# Fitting a minibinder to the loops of a Rieske domain

The binder covers a surface made mostly of loops, with a little adjoining strand, near the C-terminal end of a Rieske domain-containing protein from Candidatus Rhodoluna planktonica. The patch mixes polar and hydrophobic side chains with exposed backbone.

Target sequence: MDRRQLLTSATLVVAAGALSGCSADATEAVDKTVTGQKPTALAKTSDIPVRGGKTYKLGDTNILITQPKDGEFRAFVAQCTHAGAKLDGAENNEIKCLNHGAKFNAENGMVTTGPAQRALAKVTVSVEGDDILVSF

Starting binder, 84 residues: SNYYIYFKNGREMSLEDLVEWAREKIKKLTKSPKKIDRAVKIIERILKDYIEQNGDDGDDIIKGAKDLINWFKKDPDSFLAANQ

Here is the predicted structure of the unmutated complex.
């Protein structure tokens, strides 16, 4: 419910739109180890291909932003769960790790091909105008 | 031990029921009881980890279960080996 507040939280403009102005206050989960982190604009909506994704650096962390459907954005920690390799993007709604061939679903981060054994960690994402913001 | 997943229409489903559904799908792909049990345990572990890390969105988790079954279907040896 409220839980992940995000509720599903990680994925939709709905959370940001429904809580515009107060969403950073009201519903965030502590699943981001950096509690209270303000949303940071990392990309423009036009930068992310539909069914694709691109990786951005935020401090010491790499964030992969995907657009699984037109106008719907997701974000993940861009670190392969097998051996920690950086994930560089997405194509055809698939995230490929180039080290050992692990694959993940670009919509929800679930592992779809080994040797990875764990999904990618979701990152809270929202859209304001043309900006894609993440909370980490 | 009692994990649940939640849908936007307010429905819920236990993870146990989803895992049993997955077992029935895996049974159609192999007759080896040992491979069935191992594949089902791997699916359950991955889905539990997903819930704990990313939350309990039913649509994401059902899609994840289907994708794991498809991975097993296409390459059962890699599925069973990758999750040692």
């Amino acid at each position: 419910m409220d839980r992940r507040q995000l509720l599903t939280s990680a994925t939709l403009v709905v959370a940001a739109g429904a809580l515009s102005g107060c969403s950073a206050d009201a519903t965030e989960a502590v699943d981001k180890t950096v509690t209270g982190q303000k949303p940071t604009a990392l990309a423009k909506t036009s930068d992310i291909p539909v069914r694709g994704g691109k990786t951005y650096k935020l401090g010491d962390t790499n964030i992969l932003i995907t657009q699984p459907k037109d106008g719907e954005f997701r974000a993940f920690v861009a670190q392969c769960t097998h051996a920690g390799a950086k994930l560089d993007g997405a194509e055809n709604n698939e995230i490929k790790c180039l080290n050992h061939g692990a694959k993940f679903n670009a919509e929800n981060g679930m592992v779809t091909t080994g040797p990875a054994q764990r999904a990618l960690a979701k990152v809270t994402v929202s859209v304001e105008g043309d900006d894609i913001l993440v909370s980490f | 031990s009692n994990y649940y997943i939640y849908f936007k229409n307010g429905r819920e489903m236990s993870l146990e029921d989803l895992v049993e559904w997955a077992r029935e799908k895996i049974k159609k792909l192999t007759k080896s009881p040992k491979k069935i049990d191992r594949a089902v345990k791997i699916i359950e572990r991955i889905l539990k980890d997903y819930i704990e890390q990313n939350g309990d969105d039913g649509d994401d988790i059902i899609k994840g279960a289907k994708d794991l079954i498809n991975w097993f279907k296409k390459d059962p040896d890699s599925f069973l080996a990758a999750n040692q």

All structures and binding changes here come from computation, and none from experiment. Each trial makes one replacement in the incumbent, the best design so far, which at first is the starting binder. Replaced residues are always the binder's, and residues numbered above 100 are always the target's.

## Tyrosine in place of Arg45

Arg45, in helix 2, only grazes the target's Gln117. Would tyrosine tighten or loosen the grip?

Prediction: Loosen it greatly. Tyr45 finds no steady contact, and the binder's Gln53 loses its hydrogen bond to the Leu120 backbone. A rigid ring here may disturb how the helix sits.

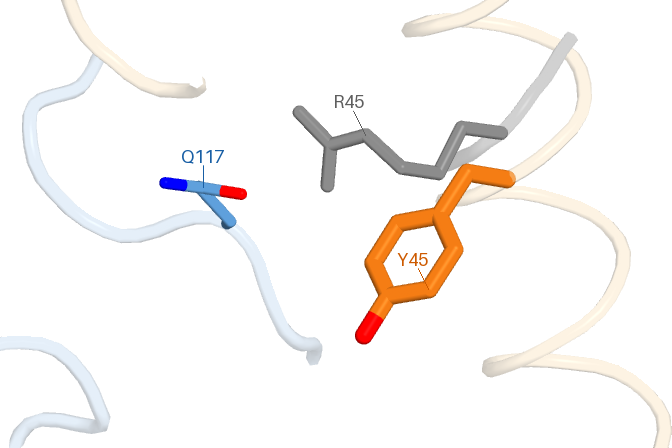
Tyrosine in place of Arg45 near Gln117, with the old side chain gray, the new one orange and target residues blue. Dashes in these pictures mark polar contacts in a single prediction; the text counts only contacts that most of the models share.

## Serine in place of Ala82

Ala82, in helix 4, hydrogen-bonds through its backbone to the target's Gln117. Suppose serine is introduced. What happens to binding?

Prediction: Probably little change. Ser82 keeps the bond, which needs no particular side chain, and packs against Gln117, while the binder's Asn83 stops doing so. The changes may cancel, and alanine stays.

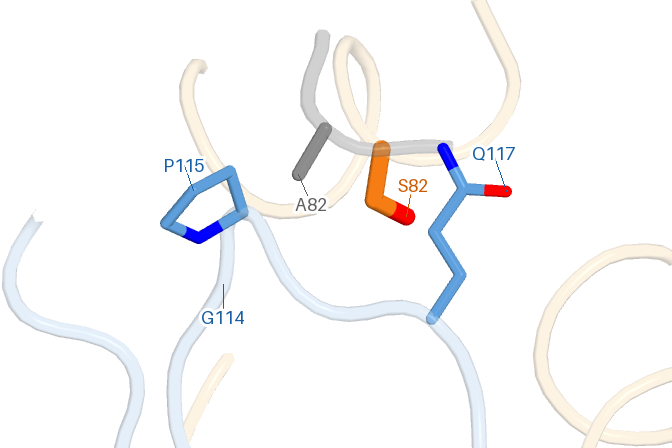
Serine in place of Ala82, with Gly114, Pro115 and Gln117.

## Phenylalanine in place of Leu47

Leu47, in helix 2, brushes the target's Met110. Gain, loss or no change from phenylalanine?

Prediction: A large loss. The ring packs against Met110, but the binder shifts. Its Arg45 and Ala82 gain contacts with Gln117, while Tyr50 stops packing on Asn108 and Asp67 loses its hydrogen bond to Asn105. The extra bulk seems to cost more than it brings.

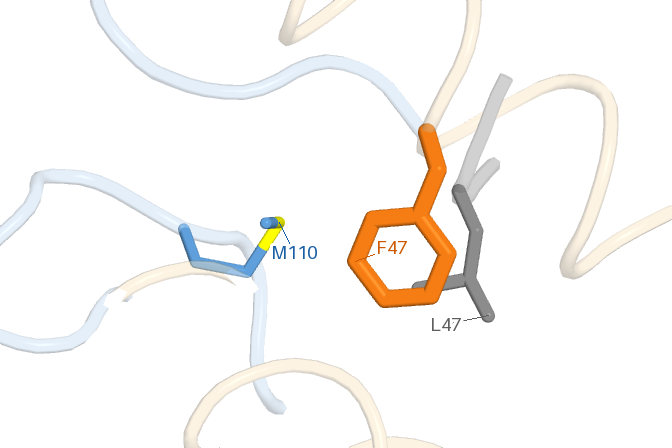
Phenylalanine in place of Leu47, beside Met110.

## Serine in place of Asn83

Asn83, in the binder's closing loop, rests against the target's Gln117. Does serine do anything to binding at all?

Prediction: Yes, it weakens it sharply. The shorter side chain hardly reaches Gln117, although the binder's Gln84 gains a backbone hydrogen bond there. These contacts do not explain so large a drop.

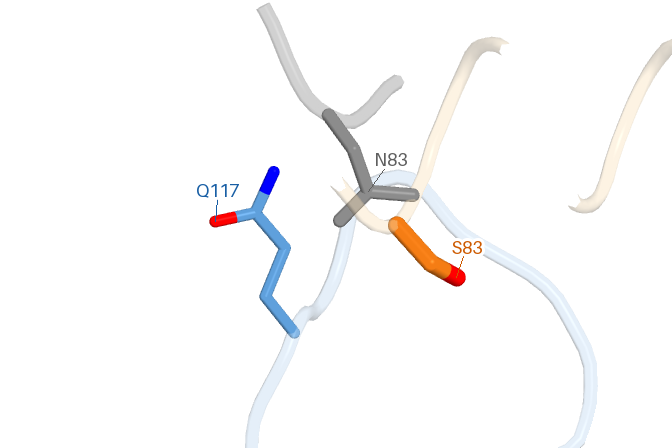
Serine in place of Asn83, near Gln117.

## Valine in place of Ile46

Ile46, in helix 2, packs against the target's Val111. Which better describes the valine variant: a stronger binder than the incumbent, or a weaker one?

Prediction: A much weaker one. One carbon smaller, valine only skims Met110, Val111 and Gln117, and probably leaves a gap in the hydrophobic packing.

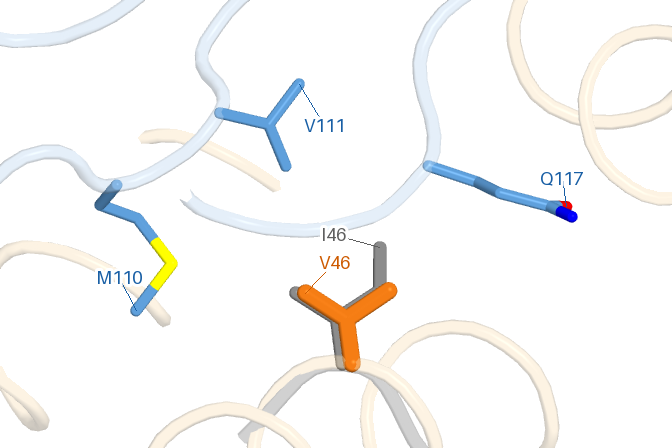
Valine in place of Ile46, with Met110, Val111 and Gln117.

## Methionine in place of Ile46

Ile46 still lies against the target's Val111. Would you rate methionine as positive, negative or null for affinity?

Prediction: Positive, most likely. Met46 reaches both Val111 and Gln117. Elsewhere in the binder, Leu68 now packs on Met110 and Trp71 on Val111, though Asn83 eases off Gln117. A long, flexible chain seems to let the surfaces settle together. This variant becomes the incumbent.

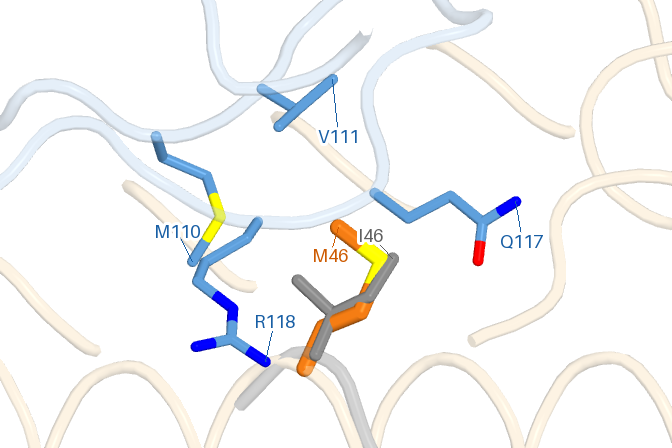
Methionine in place of Ile46, with Met110, Val111, Gln117 and Arg118.

## Valine in place of Tyr50

Tyr50, in helix 2, hydrogen-bonds to the target's Asn108 backbone and packs against Asn108, Met110 and Ala119. Would valine tighten or loosen the grip?

Prediction: Loosen it severely. No reliable bound arrangement emerges. Valine lacks both the hydroxyl and the broad ring, so it presumably can neither make the bond nor fill the space.

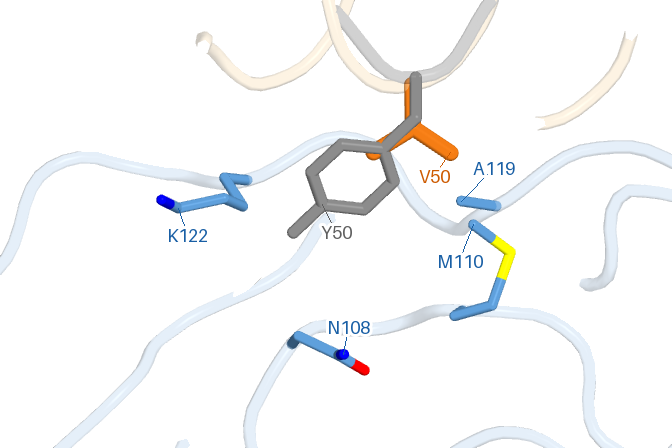
Valine in place of Tyr50, overlaid on the earlier pose, with Asn108, Met110, Ala119 and Lys122.

## Leucine in place of Asn83

In the incumbent, Asn83 makes only glancing contact with the target's Gln117. Suppose leucine is introduced. What happens to binding?

Prediction: It probably weakens. Leu83 touches Gln117 just as faintly, so the contacts offer no explanation. Since serine also loses, asparagine's amide may suit this loop.

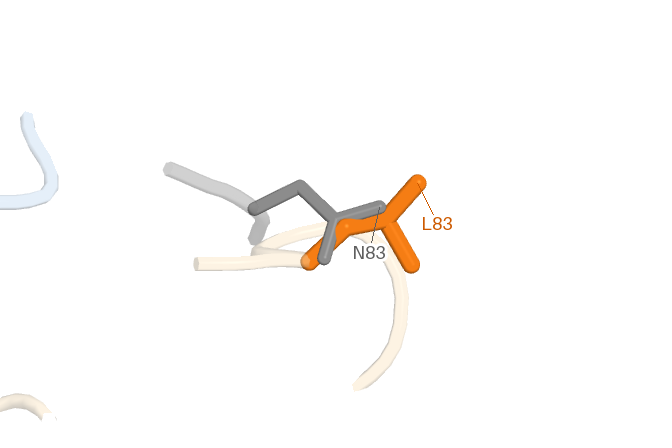
Leucine in place of Asn83, with the old binder overlaid on the new pose and no target residue close enough to draw.

## Lysine in place of Gln53

Gln53, in helix 2, hydrogen-bonds to the target's backbone at Ala119 and Leu120 and packs on Ala121. Gain, loss or no change from lysine?

Prediction: A heavy loss. The binder's placement becomes uncertain. Glutamine's amide both donates and accepts hydrogen bonds, whereas lysine only donates, which probably suits this backbone poorly. Its positive charge near Arg118 may also hurt.

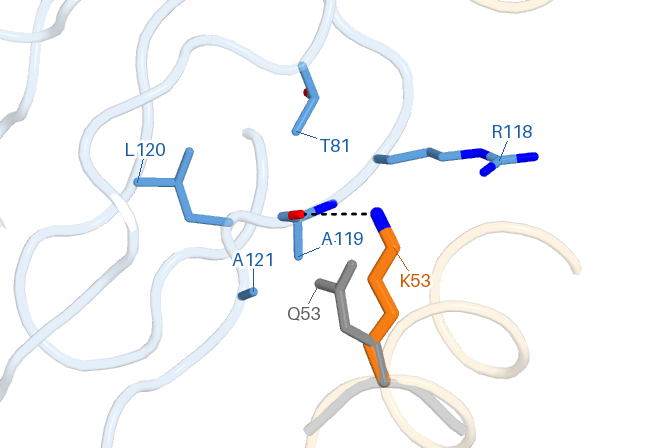
Lysine in place of Gln53, with the target's Thr81, Arg118, Ala119, Leu120 and Ala121.

## Leucine in place of Asp67

Asp67, in helix 3, hydrogen-bonds to the target's Asn105 and packs against it and Thr112. Does leucine do anything to binding at all?

Prediction: Not really, it is neutral. Leu67 gives up the bond but packs on both residues, suggesting that filling this space is enough. The incumbent keeps its aspartate.

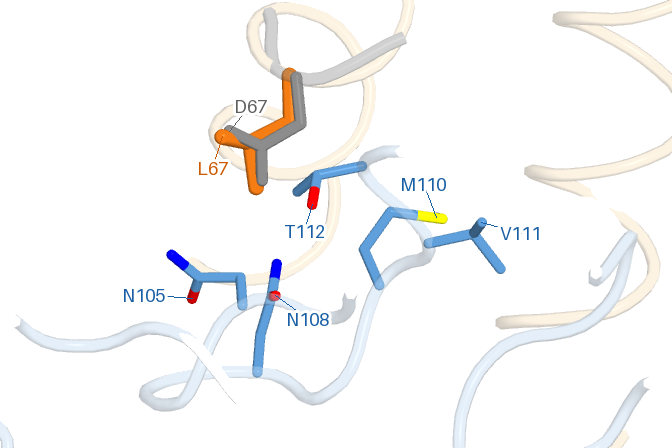
Leucine in place of Asp67, with Asn105, Asn108, Met110, Val111 and Thr112.

## Glutamine in place of Leu68

Leu68, in helix 3, lies against the target's Met110. Is the glutamine variant a stronger binder than the incumbent, or a weaker one?

Prediction: A weaker one. Gln68 keeps that contact and adds a hydrogen bond to the Val111 backbone, but the binder moves and its Asn54 stops packing on Ala121. One bond may not repay burying a polar group among hydrophobic neighbors.

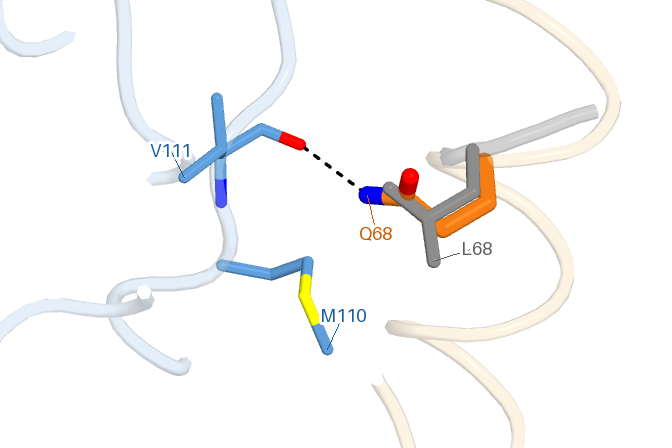
Glutamine in place of Leu68, with Met110 and Val111.

## Phenylalanine in place of Gly64

Gly64, in helix 3, lightly touches the target's Asn108 and Met110. Would you rate phenylalanine as positive, negative or null for affinity?

Prediction: Strongly negative, most likely. The complex has no dependable arrangement. The helix probably passes too close to the target to admit a ring.

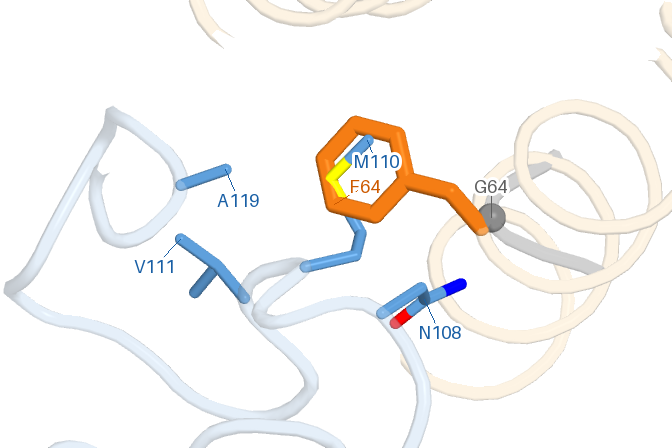
Phenylalanine in place of Gly64, overlaid on the earlier pose, with Asn108, Met110, Val111 and Ala119.

## Valine in place of Gly64

Gly64 sits at the edge of contact with Asn108 and Met110. Would valine, smaller than phenylalanine, tighten or loosen the grip?

Prediction: Loosen it drastically. Again the binder finds no trustworthy position, suggesting that even a modest branched side chain crowds the target.

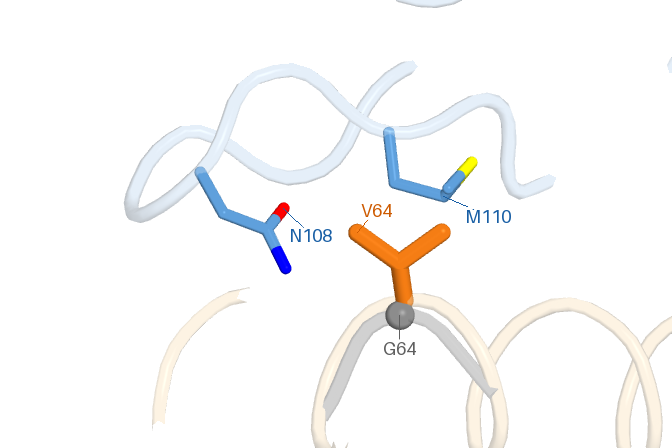
Valine in place of Gly64, overlaid on the earlier pose, with Asn108 and Met110.

## Threonine in place of Gly64

Suppose threonine, valine-sized but polar, replaces this same glycine beside Asn108 and Met110. What happens to binding?

Prediction: It probably weakens a great deal. The placement is unresolved here too. With polar and hydrophobic replacements faring alike, lack of room is the likeliest cause.

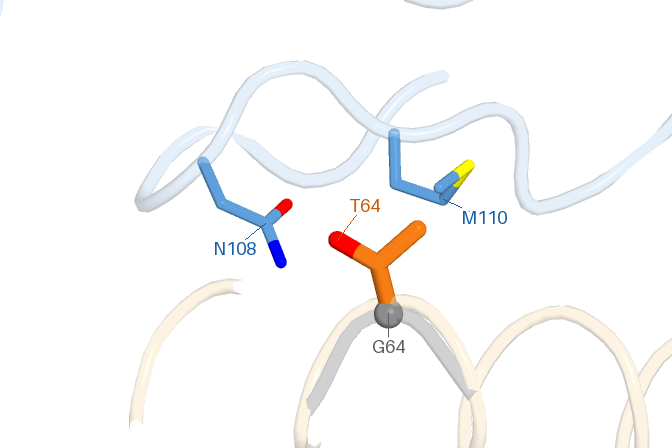
Threonine in place of Gly64, overlaid on the earlier pose, with Asn108 and Met110.

## Isoleucine in place of Asp60

Asp60, in helix 3, forms a salt bridge with the target's Lys122, packs on Asn108 and hydrogen-bonds to it through the binder's backbone. Gain, loss or no change from isoleucine?

Prediction: A large loss. Ile60 retains only the packing. Also gone are the binder's Lys63 salt bridge to Glu107, Asp67 bond to Asn105 and Asn54 contact with Ala121. The negative charge likely anchors this whole polar network.

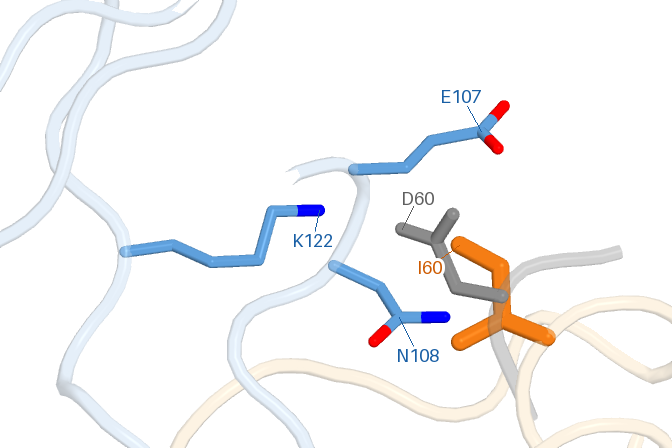
Isoleucine in place of Asp60, with Glu107, Asn108 and Lys122.

## Tryptophan in place of Arg45

Arg45 has only marginal contact with the target's Gln117. Does tryptophan do anything to binding at all?

Prediction: Yes, it weakens it greatly. Trp45 and the binder's Asn83 both pack on Gln117, yet Gln53 loses its bond to the Leu120 backbone, just as with tyrosine. Aromatic rings here seem to unsettle a more valuable contact farther along the helix.

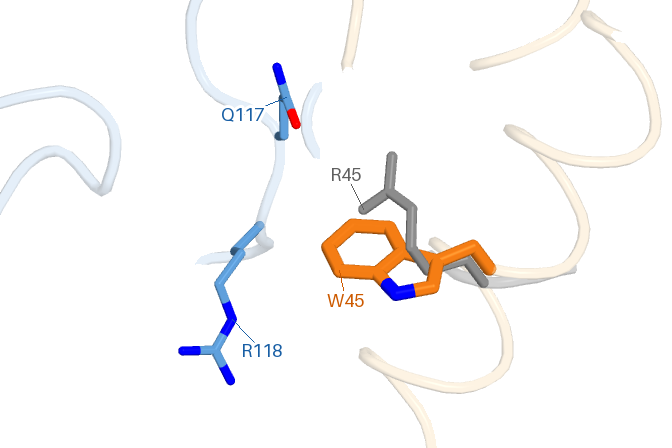
Tryptophan in place of Arg45, with Gln117 and Arg118.

## Tryptophan in place of Tyr50

Tyr50 sits among the target's Asn108, Met110 and Ala119, bonded to the Asn108 backbone. Is the tryptophan variant a stronger binder than the incumbent, or a weaker one?

Prediction: A far weaker one. No convincing complex results. Since smaller valine also loses, the site appears to need tyrosine's particular shape and hydroxyl.

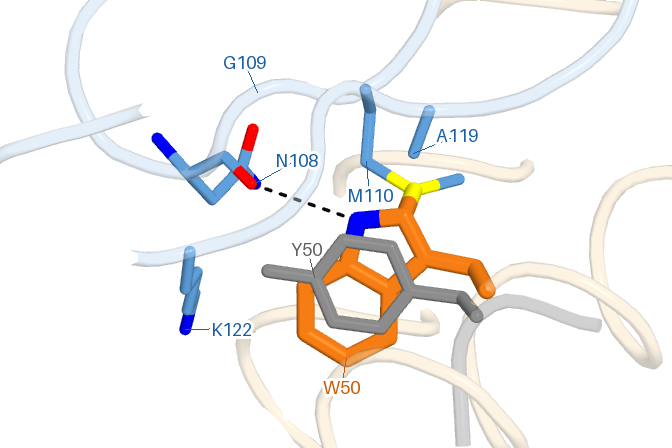
Tryptophan in place of Tyr50, overlaid on the earlier pose, with Asn108, Gly109, Met110, Ala119 and Lys122.

## Leucine in place of Met46

Met46 spans the target's Val111 and Gln117. Would you rate leucine as positive, negative or null for affinity?

Prediction: Very negative, most likely. Leu46 holds Gln117 but lets go of Val111, and the binder's Asn54 stops packing on Ala121. Reaching Val111 appears decisive: isoleucine and methionine pack against it, while valine and leucine do not.

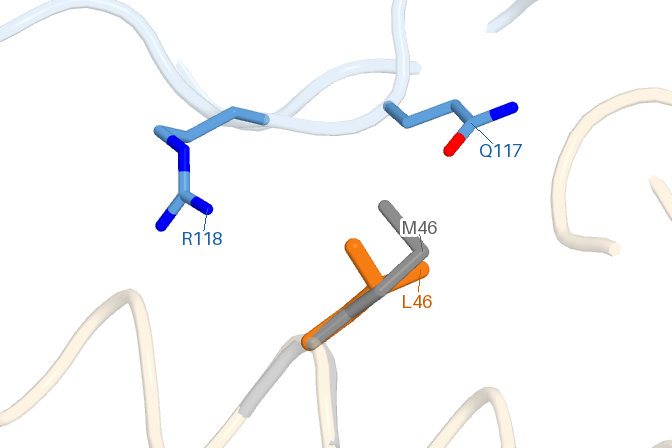
Leucine in place of Met46, with the old binder overlaid on the new pose, near Gln117 and Arg118.

## Methionine in place of Lys63

Lys63, in helix 3, packs on and forms a salt bridge with the target's Glu107, but also lies near the like-charged target residue Lys69. Would methionine tighten or loosen the grip?

Prediction: Tighten it. Met63 packs against Glu107 and Asn108, the binder's Asp67 gains a hydrogen bond to Asn108, and Asn83 settles back onto Gln117. Less repulsion and broader packing probably outweigh the lost salt bridge. This variant becomes the incumbent.

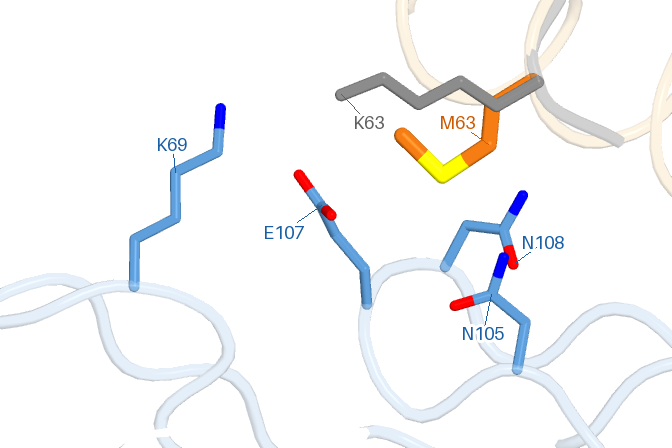
Methionine in place of Lys63, with the target's Lys69, Asn105, Glu107 and Asn108.

## What this target wants from a binder

The best design carries methionine in place of both Ile46 and Lys63. It is predicted to bind far better than the starting binder, with a confidently modelled interface.

Final sequence: SNYYIYFKNGREMSLEDLVEWAREKIKKLTKSPKKIDRAVKIIERMLKDYIEQNGDDGDDIIMGAKDLINWFKKDPDSFLAANQ

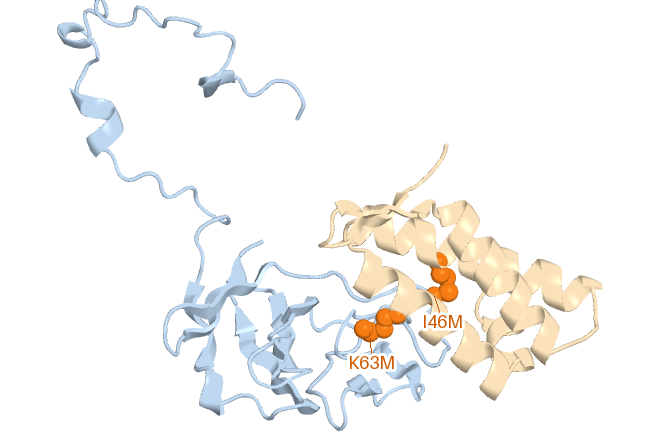
The whole final complex, with the target pale blue, the binder pale orange and the changed side chains as orange spheres.

The predictions favor polar anchors that match the target's loops: Tyr50 bonded to the Asn108 backbone, Gln53 to the backbone of Ala119 and Leu120, and Asp60 paired with Lys122. The binder's Asn54 adds bonds to the backbone of Leu120 and Lys122, though no trial replaces it.

Around these, they favor well-fitted hydrophobic side chains: methionine at 46 reaching Val111 and Gln117, uncharged methionine at 63 over Glu107 and Asn108, and leucine at 68 against Met110. Trp71, also untested, covers Val111 through Gly114. Position 67 accepts aspartate or leucine, and position 82 alanine or serine, while 83 does best as asparagine.

The predictions argue against adding bulk at Gly64, aromatic rings at 45 or 47, valine or leucine at 46, and disturbing the polar anchors. A position with little contact may have no room to spare, and a new contact is expected to help only when the rest of the interface stays seated.